How does a binder grip a patch made largely of tryptophan rings, small aliphatic side chains and loop backbone? The greasy surfaces invite burial, but any polar atoms buried with them need hydrogen-bond partners. The patch here belongs to a DUF1036 domain-containing protein from Hyphomicrobiales, and the binder is a 90-residue helical minibinder.

Target sequence: MAHGGQAEAAFRVCNQSVTLYNVAIGAEIDKKFATEGWWTLPGNTCVTPIKEDLTDLKLRYVYIYATTATGDSAFEGNWDMCVDTKRFKIEKVQDQPWDCWVRGLVQAKFKEVDTGDTGSWTVFIRPDDKP

Starting binder: QEEFLNLWAADPNEKLTKEQVRIFLEAASSGDVFISKKGRKIMIDLAIRVMKQFGISEEELEEAKKNFEKLPDAFLARLLASIFEYFINQ

The two are predicted to dock like this:
């Protein structure tokens, strides 16, 4: 029998550069939107922030932010979402830009990833991307 | 510097303009104003005043001020710059 697709049906981030990144994601699970971080992502490694099948979670759009210790982003994102300096899981409280600020949190620009209604997706940080 | 920025805080009831807030953004981006306790306080008060123009409740403004006062300088600078940028781009 073929190997189980459930273990491979995940949202994975693979770093093809030599630069260490810290990764945060944003997703709506159980009708609550939240951002979560940080996954440490060394060069030439992968992490799997969401392990469950994306279609089982009803996730088409996942948001990703990846940054170096000096604040250089791996992606050019357009979606402002809350992050913290320490490990975090931040639920969105109100749909206003000051939601983060009132709580003393910083906005970071997340990239929207359209997974195309597939069960799994891999995002790559390529060697040619500059911070 | 601190004294220049303090002129903008002198009348808390006067509405701020985009041109004035660009000055605050430049100050936050430099980071030099956060070295002193006075400069840090001025920047927090200016940011709260900008947020007040968004119609944010007095309760939320007080919570924000308490949170800002606890932040490390580098994190505070990034947060305040985001507030000023939002205002300028409205």
């Amino acid at each position: 029998m073929a190997h189980g697709g459930q273990a491979e049906a995940a949202f994975r981030v693979c770093n093809q550069s030599v630069t260490l990144y810290n990764v945060a994601i944003g997703a709506e699970i159980d009708k609550k939107f939240a951002t979560e971080g940080w996954w440490t992502l060394p060069g030439n490694t992968c992490v799997t922030p969401i392990k469950e099948d994306l279609t089982d979670l009803k996730l088409r759009y996942v948001y990703i932010y990846a940054t170096t210790a000096t604040g250089d982003s791996a992606f050019e994102g357009n979606w402002d979402m809350c992050v913290d300096t320490k490990r975090f899981k931040i639920e969105k409280v109100q749909d206003q830009p000051w939601d983060c600020w009132v709580r003393g949190l910083v906005q970071a620009k997340f990239k929207e990833v359209d997974t195309g209604d597939t069960g799994s997706w891999t995002v790559f940080i390529r060697p040619d991307d500059k911070p | 510097q601190e004294e220049f920025l303090n002129l903008w805080a002198a009348d808390p009831n006067e509405k701020l303009t985009k041109e004035q807030v660009r000055i605050f953004l430049e100050a936050a981006s430099s980071g030099d104003v956060f070295i002193s306790k006075k400069g840090r306080k001025i920047m927090i008060d200016l940011a709260i005043r900008v947020m007040k123009q968004f119609g944010i409740s007095e309760e939320e403004l007080e919570e924000a001020k308490k949170n800002f006062e606890k932040l490390p300088d580098a994190f505070l600078a990034r947060l305040l710059a985001s507030i000023f940028e939002y205002f300028i781009n409205q």

All structures and outcomes below are model predictions, and none comes from an experiment. Each step makes substitutions in the binder and compares the result with the incumbent, the best design so far.

## Step 1: positions 71 and 86

Is predicted binding weaker or stronger with p.Leu71Met + p.Tyr86Arg? Much weaker, so the starting design stays. In the binder's loop, Met71 makes fuller contact with target Gly104 than leucine does. In helix 5, however, Tyr86 lies against target Pro97 and Trp101, while arginine reaches only the tryptophan. Losing a ring against proline may be costly, though either substitution could be responsible.

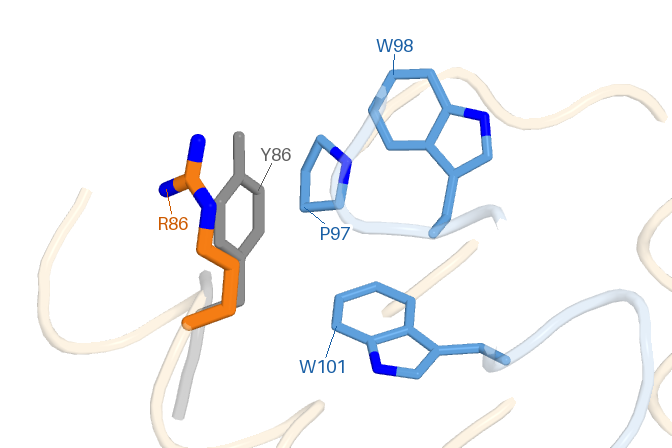
p.Tyr86Arg near target Pro97, Trp98 and Trp101, with the old side chain gray, the new one orange and target residues blue. Here and below, any dashes link polar atoms that lie close in one sampled model; the text counts only contacts that most of the models share.

## Step 2: position 86

What net effect on binding is predicted for p.Tyr86His? Essentially none, and the incumbent stands. Histidine keeps tyrosine's contacts with target Pro97 and Trp101, suggesting that a smaller flat ring can do the same job.

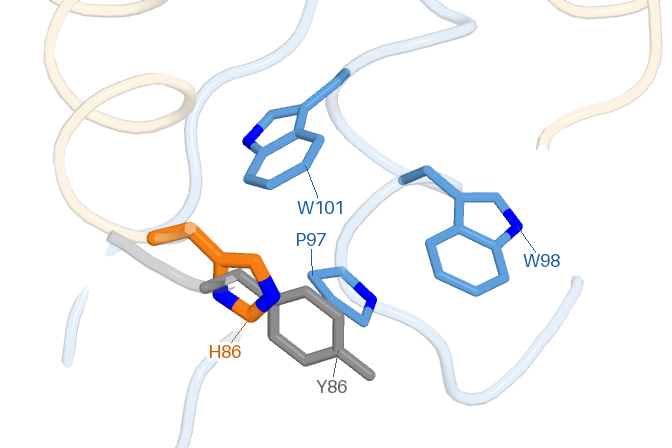
p.Tyr86His beside target Pro97, Trp98 and Trp101.

## Step 3: positions 60 and 79

Does p.Glu60Tyr + p.Leu79Asn reduce the binder's predicted hold? Yes, and the pair is dropped. Tyr60, in helix 4, still meets target Val102 but lacks glutamate's hydrogen bond to target Gln94. Asn79, in helix 5, bonds to the target backbone at Leu105 and Gln107 while giving up leucine's contact with Gly104. The new bonds may not repay those losses and the cost of stripping water from an amide.

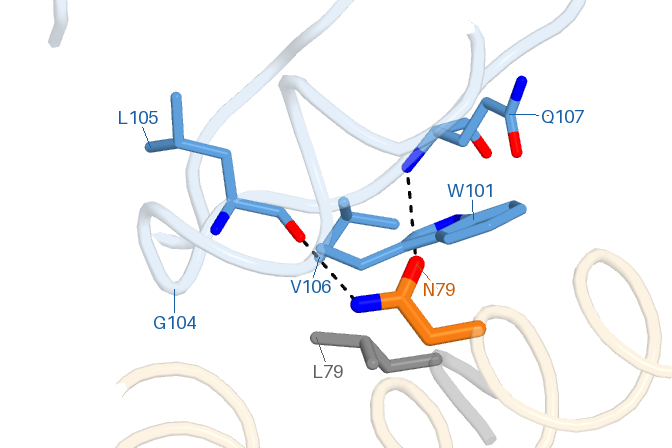
p.Leu79Asn among target Trp101, Gly104, Leu105, Val106 and Gln107.

## Step 4: positions 56 and 68

Is p.Ile56Val + p.Phe68Leu expected to make the binder stickier? No, about equally sticky, so neither is kept. Valine preserves the binder loop's contact with target Trp98. In helix 4, Leu68 only grazes target Trp101, which phenylalanine meets fully, yet the pair absorbs that loss.

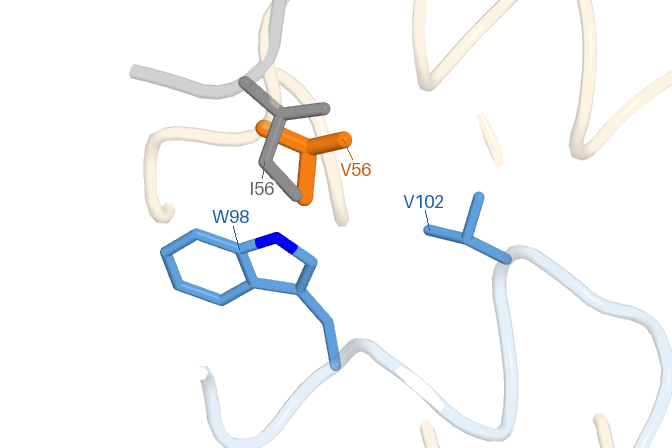
p.Ile56Val near target Trp98 and Val102.

## Step 5: positions 64 and 79

How would you describe the predicted impact of p.Ala64Val + p.Leu79Val? Strongly negative, and the incumbent remains. Val79 retains target Trp101 and Val106 but loses Gly104. Val64, in helix 4, touches target Val102 as alanine does, but binder Glu60 and Glu63 lose that residue, and Glu60 loses its bond to target Gln94. Extra bulk may be prying the helix away, although this pair cannot settle the cause.

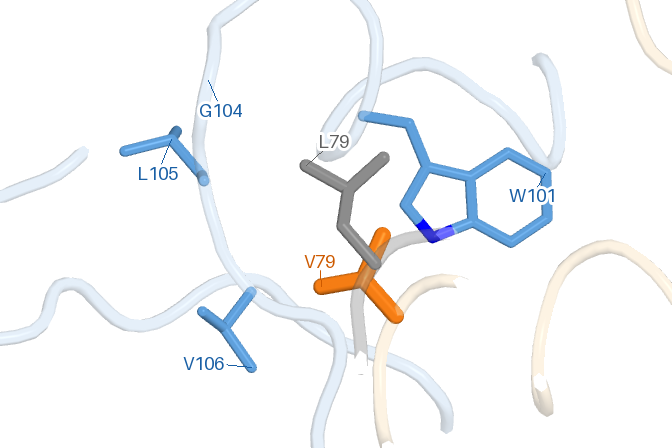
p.Leu79Val with target Trp101, Gly104, Leu105 and Val106.

## Step 6: position 64

Is the p.Ala64Phe variant predicted to bind worse? Yes, far worse, and it is discarded. Alanine's methyl sits against target Val102, and there is probably no room for a phenyl ring. The variant cannot be placed reliably on the target, so its contacts are unknown.

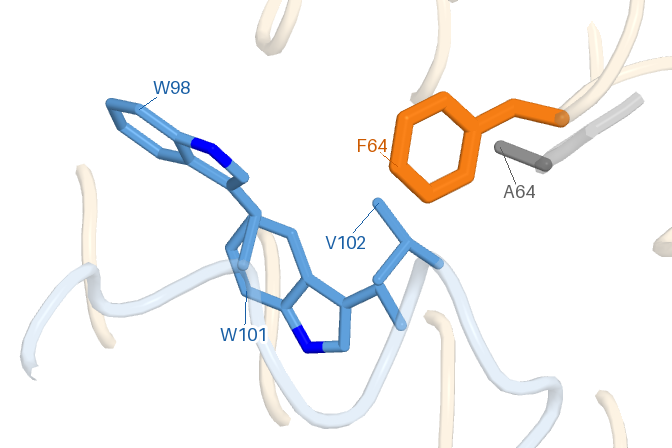
p.Ala64Phe and target Trp98, Trp101 and Val102.

## Step 7: position 68

Is modelled binding weaker or stronger with p.Phe68Trp? Stronger, and this becomes the incumbent. Tryptophan keeps phenylalanine's contact with target Trp101 and adds a hydrogen bond to that residue's backbone. The indole NH, which phenylalanine and leucine both lack, likely explains the gain: it satisfies a polar atom without sacrificing nonpolar surface.

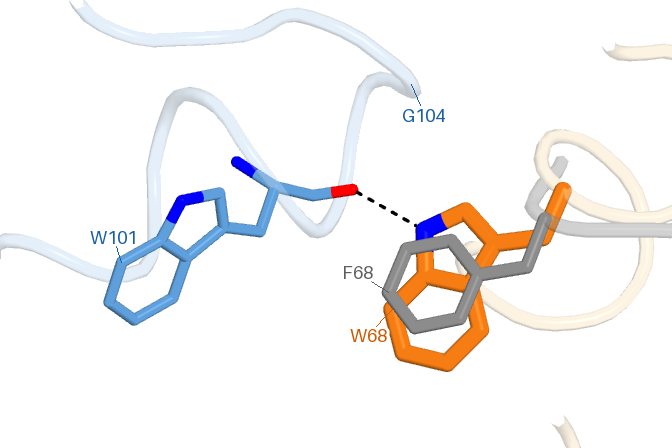
p.Phe68Trp beside target Trp101 and Gly104.

## Step 8: position 56

What is the computed net effect of p.Ile56Ala? No real change, so isoleucine stays. Alanine still touches target Trp98, and binder Met51 and Glu60 now reach that tryptophan too. With valine also tolerated, size seems to matter little at this loop position.

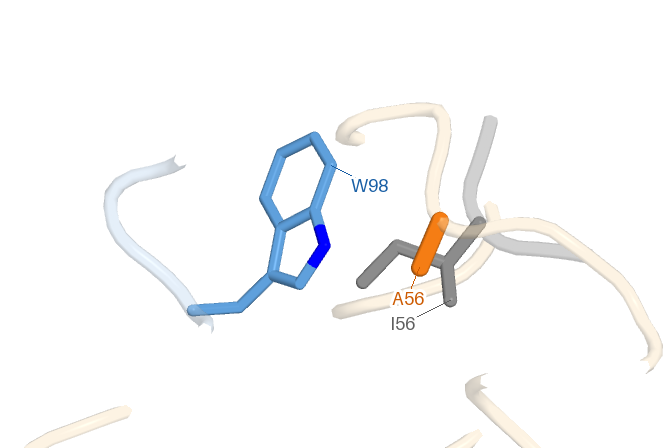
p.Ile56Ala next to target Trp98.

## Step 9: positions 79 and 82

Does p.Leu79Val + p.Ser82Gln loosen the predicted hold? No, the hold becomes firmer, and both join Trp68 in the incumbent. Val79 keeps target Trp101 but gives up Gly104 and Val106. A turn along helix 5, serine merely touches Trp101, whereas Gln82 lies against both Trp101 and target Gln107, hydrogen bonding to the former and to the backbone of the latter.

Glutamine's reach, and its ability to both donate and accept hydrogen bonds, plausibly suit this spot, but the credit belongs to the pair. Valine's presence here also points suspicion at Val64 in step 5.

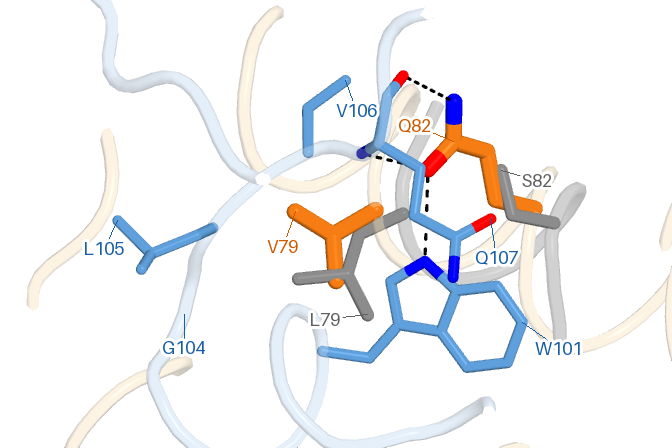
p.Leu79Val + p.Ser82Gln with target Trp101, Gly104, Leu105, Val106 and Gln107.

## Step 10: positions 25 and 27

Does p.Leu25Ile + p.Ala27Val make the modelled binder stickier? No, about equally sticky, and the pair is left behind. Both positions lie in helix 2 and make no lasting contact with the target before or after, which probably explains the indifference.

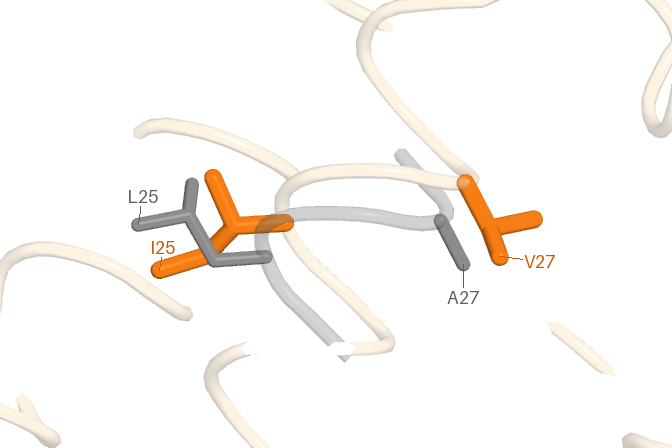
p.Leu25Ile + p.Ala27Val, with no target residue close enough to draw.

## Step 11: positions 54 and 83

What impact is p.Phe54Met + p.Ile83Met predicted to have? Negligible, most likely, so the incumbent holds. In helix 3, Met54 loses phenylalanine's contact with target Trp98. In helix 5, Met83 meets target Trp101 as isoleucine does. Each may be harmless, or their effects may cancel.

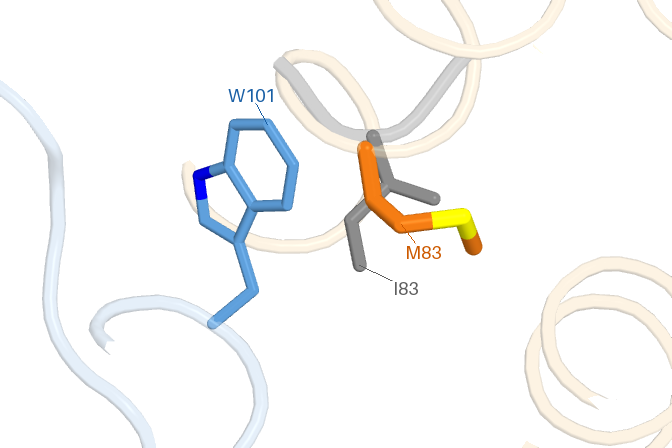
p.Ile83Met against target Trp101.

## Step 12: position 64

Is p.Ala64Leu expected to bind the target worse? Yes, much worse, so alanine stays. Leucine still touches target Val102, but binder Glu60 loses both that residue and its hydrogen bond to target Gln94. The same losses accompany valine in step 5, and this lone substitution supports the idea that bulk here wedges helix 4 away.

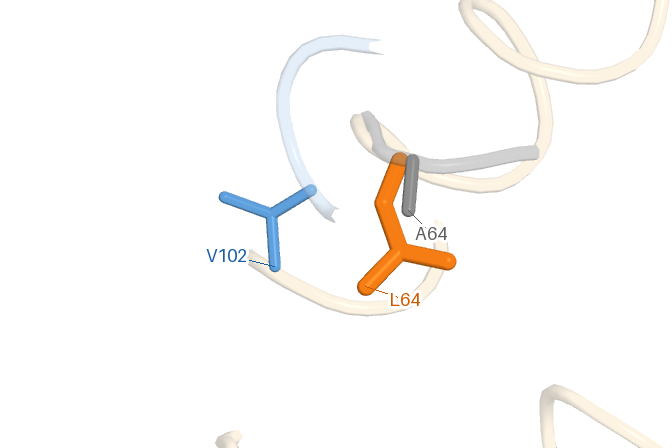
p.Ala64Leu facing target Val102.

## Step 13: positions 51 and 64

Is computed binding weaker or stronger with p.Met51Gln + p.Ala64Ile? Much weaker, and neither is retained. In helix 3, Met51 rests on target Trp98, while glutamine only brushes Trp98, Trp101 and Val102. Ile64 meets Val102, and binder Glu60 again loses its contacts. Crowding at 64 could be explanation enough, leaving glutamine's share unknown.

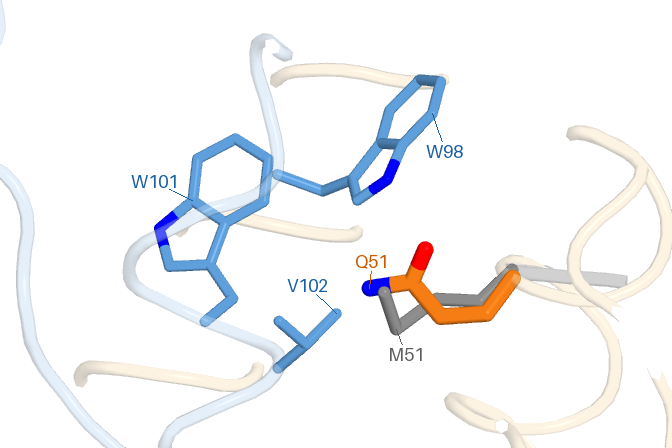
p.Met51Gln near target Trp98, Trp101 and Val102.

## Step 14: position 82

What net effect is predicted for p.Gln82Tyr? A large loss in binding, so glutamine stays. Tyrosine touches target Gln107 but loses Trp101 and the hydrogen bonds to both. Binder Phe75, also in helix 5, slips from target Asp84 and Leu105. A rigid ring apparently cannot reproduce the amide's fit.

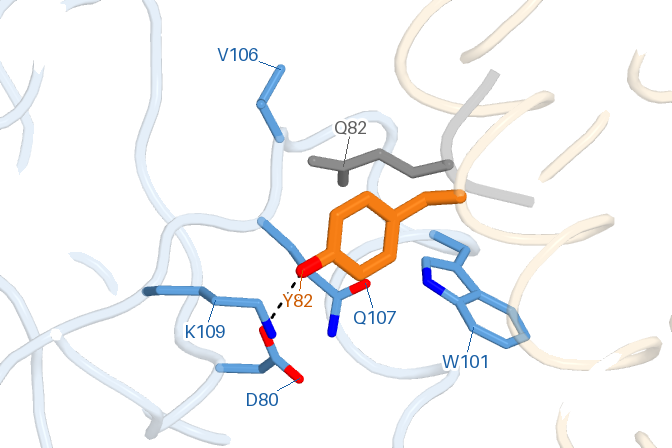
p.Gln82Tyr among target Asp80, Trp101, Val106, Gln107 and Lys109.

## Step 15: position 54

Does p.Phe54Met by itself reduce the predicted hold? No, the hold is about the same, and the incumbent is unchanged. Methionine again abandons target Trp98, and binder Met51 loses it as well, so these contacts appear to contribute little.

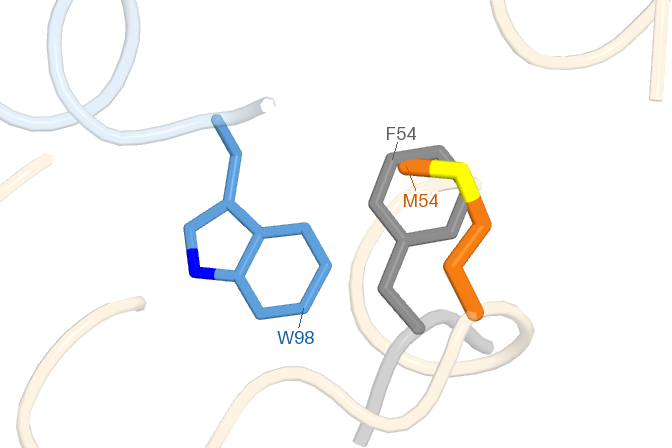
p.Phe54Met near target Trp98.

## Step 16: position 83

Is p.Ile83Met alone predicted to make the binder stickier? No, about equally sticky, and it is not adopted. Either nonpolar side chain covers target Trp101. Taken with step 15, this suggests that step 11 combines neutral substitutions with no hidden trade-off.

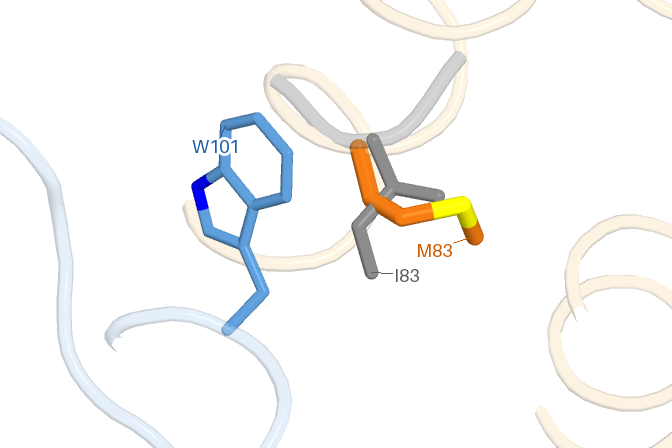
p.Ile83Met beside target Trp101.

## Step 17: positions 63 and 71

How would you describe the modelled impact of p.Glu63Asp + p.Leu71Ile? Negligible, most likely, and the incumbent carries on. Either acid at 63, in helix 4, only skims target Val102, and isoleucine preserves leucine's contact with target Gly104. Both charge and nonpolar contact are conserved.

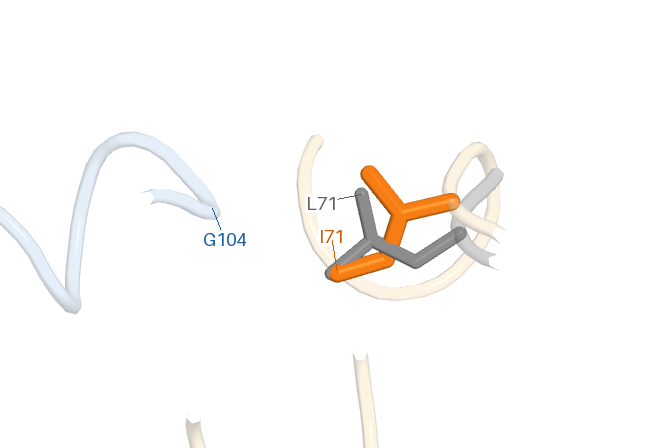
p.Leu71Ile next to target Gly104.

## Step 18: positions 78 and 79

Is p.Arg78Phe + p.Val79Tyr predicted to bind worse? Yes, far worse, and both are dropped. In the incumbent's helix 5, Arg78 leans on target Val106 and Val79 on target Trp101. Adjacent rings may overcrowd this face, but the modelled complex is too uncertain to show new contacts or single out either substitution.

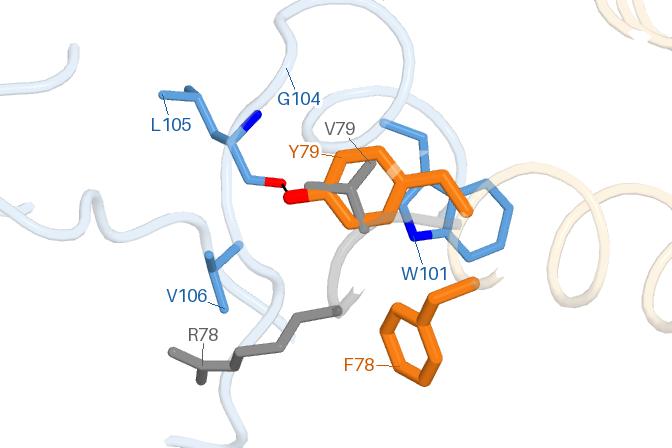
p.Arg78Phe + p.Val79Tyr with target Trp101, Gly104, Leu105 and Val106.

## Step 19: positions 60 and 82

Is predicted binding weaker or stronger with p.Glu60Gln + p.Gln82Arg? Much weaker, so the incumbent stays. Gln60 loses the hydrogen bond to target Gln94 and hardly reaches Val102. Arg82 forms a salt bridge with target Asp80 and a hydrogen bond to Gln107, but forfeits glutamine's bonds to Trp101 and the Gln107 backbone. It also brings positive charge close to target Lys109. These costs seem to outweigh the salt bridge, though their shares cannot be separated.

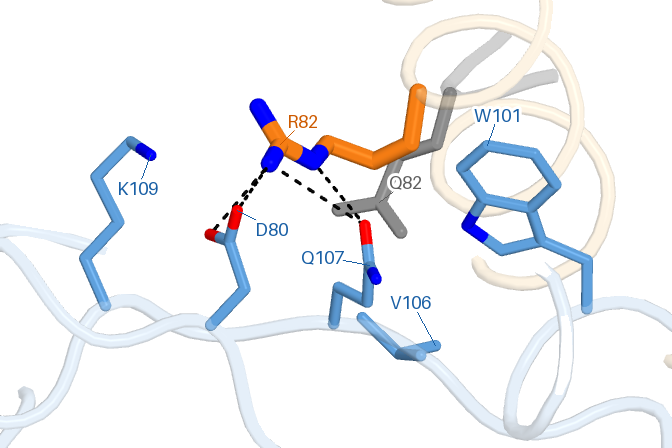
p.Gln82Arg among target Asp80, Trp101, Val106, Gln107 and Lys109.

## What the predictions favor

The best design overall is the one from step 9, carrying p.Phe68Trp + p.Leu79Val + p.Ser82Gln. It is predicted to bind far better than the start, with a confidently modelled interface.

Final binder: QEEFLNLWAADPNEKLTKEQVRIFLEAASSGDVFISKKGRKIMIDLAIRVMKQFGISEEELEEAKKNWEKLPDAFLARVLAQIFEYFINQ

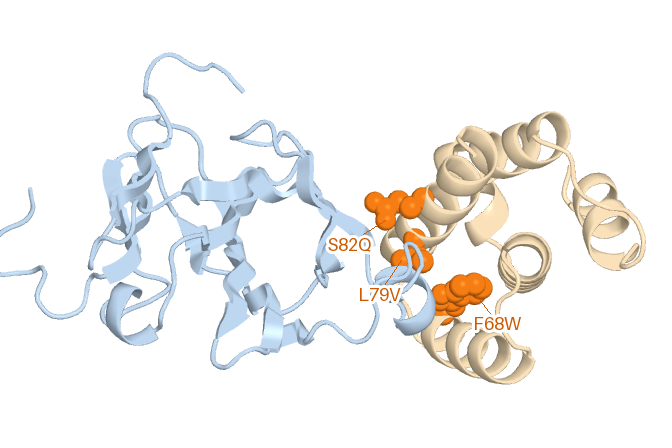
The final complex, with the target pale blue, the binder pale orange and side chains that differ from the start as orange spheres.

The predictions favor surrounding target Trp101 with side chains that combine close contact and hydrogen bonding. On the binder, that means tryptophan at 68 and glutamine at 82, supported by a compact nonpolar residue at 79, isoleucine or methionine at 83, and a ring at 86 that also covers target Pro97.

Against target Val102, they favor alanine at 64, with Glu60 free to reach target Gln94, although position 60 is never varied alone. Binder Asn67, which bonds to the Val102 backbone, and Phe75, which spans target Asp84, Thr85, Leu105 and Val106, also form part of the interface but go untested. Positions 54 and 56, beside target Trp98, appear forgiving.

Above all, the predictions argue against bulk at 64 and tyrosine at 82. Arginine at 82 or 86, asparagine at 79 and rings at 78 and 79 also look unpromising, though each is seen only in a pair.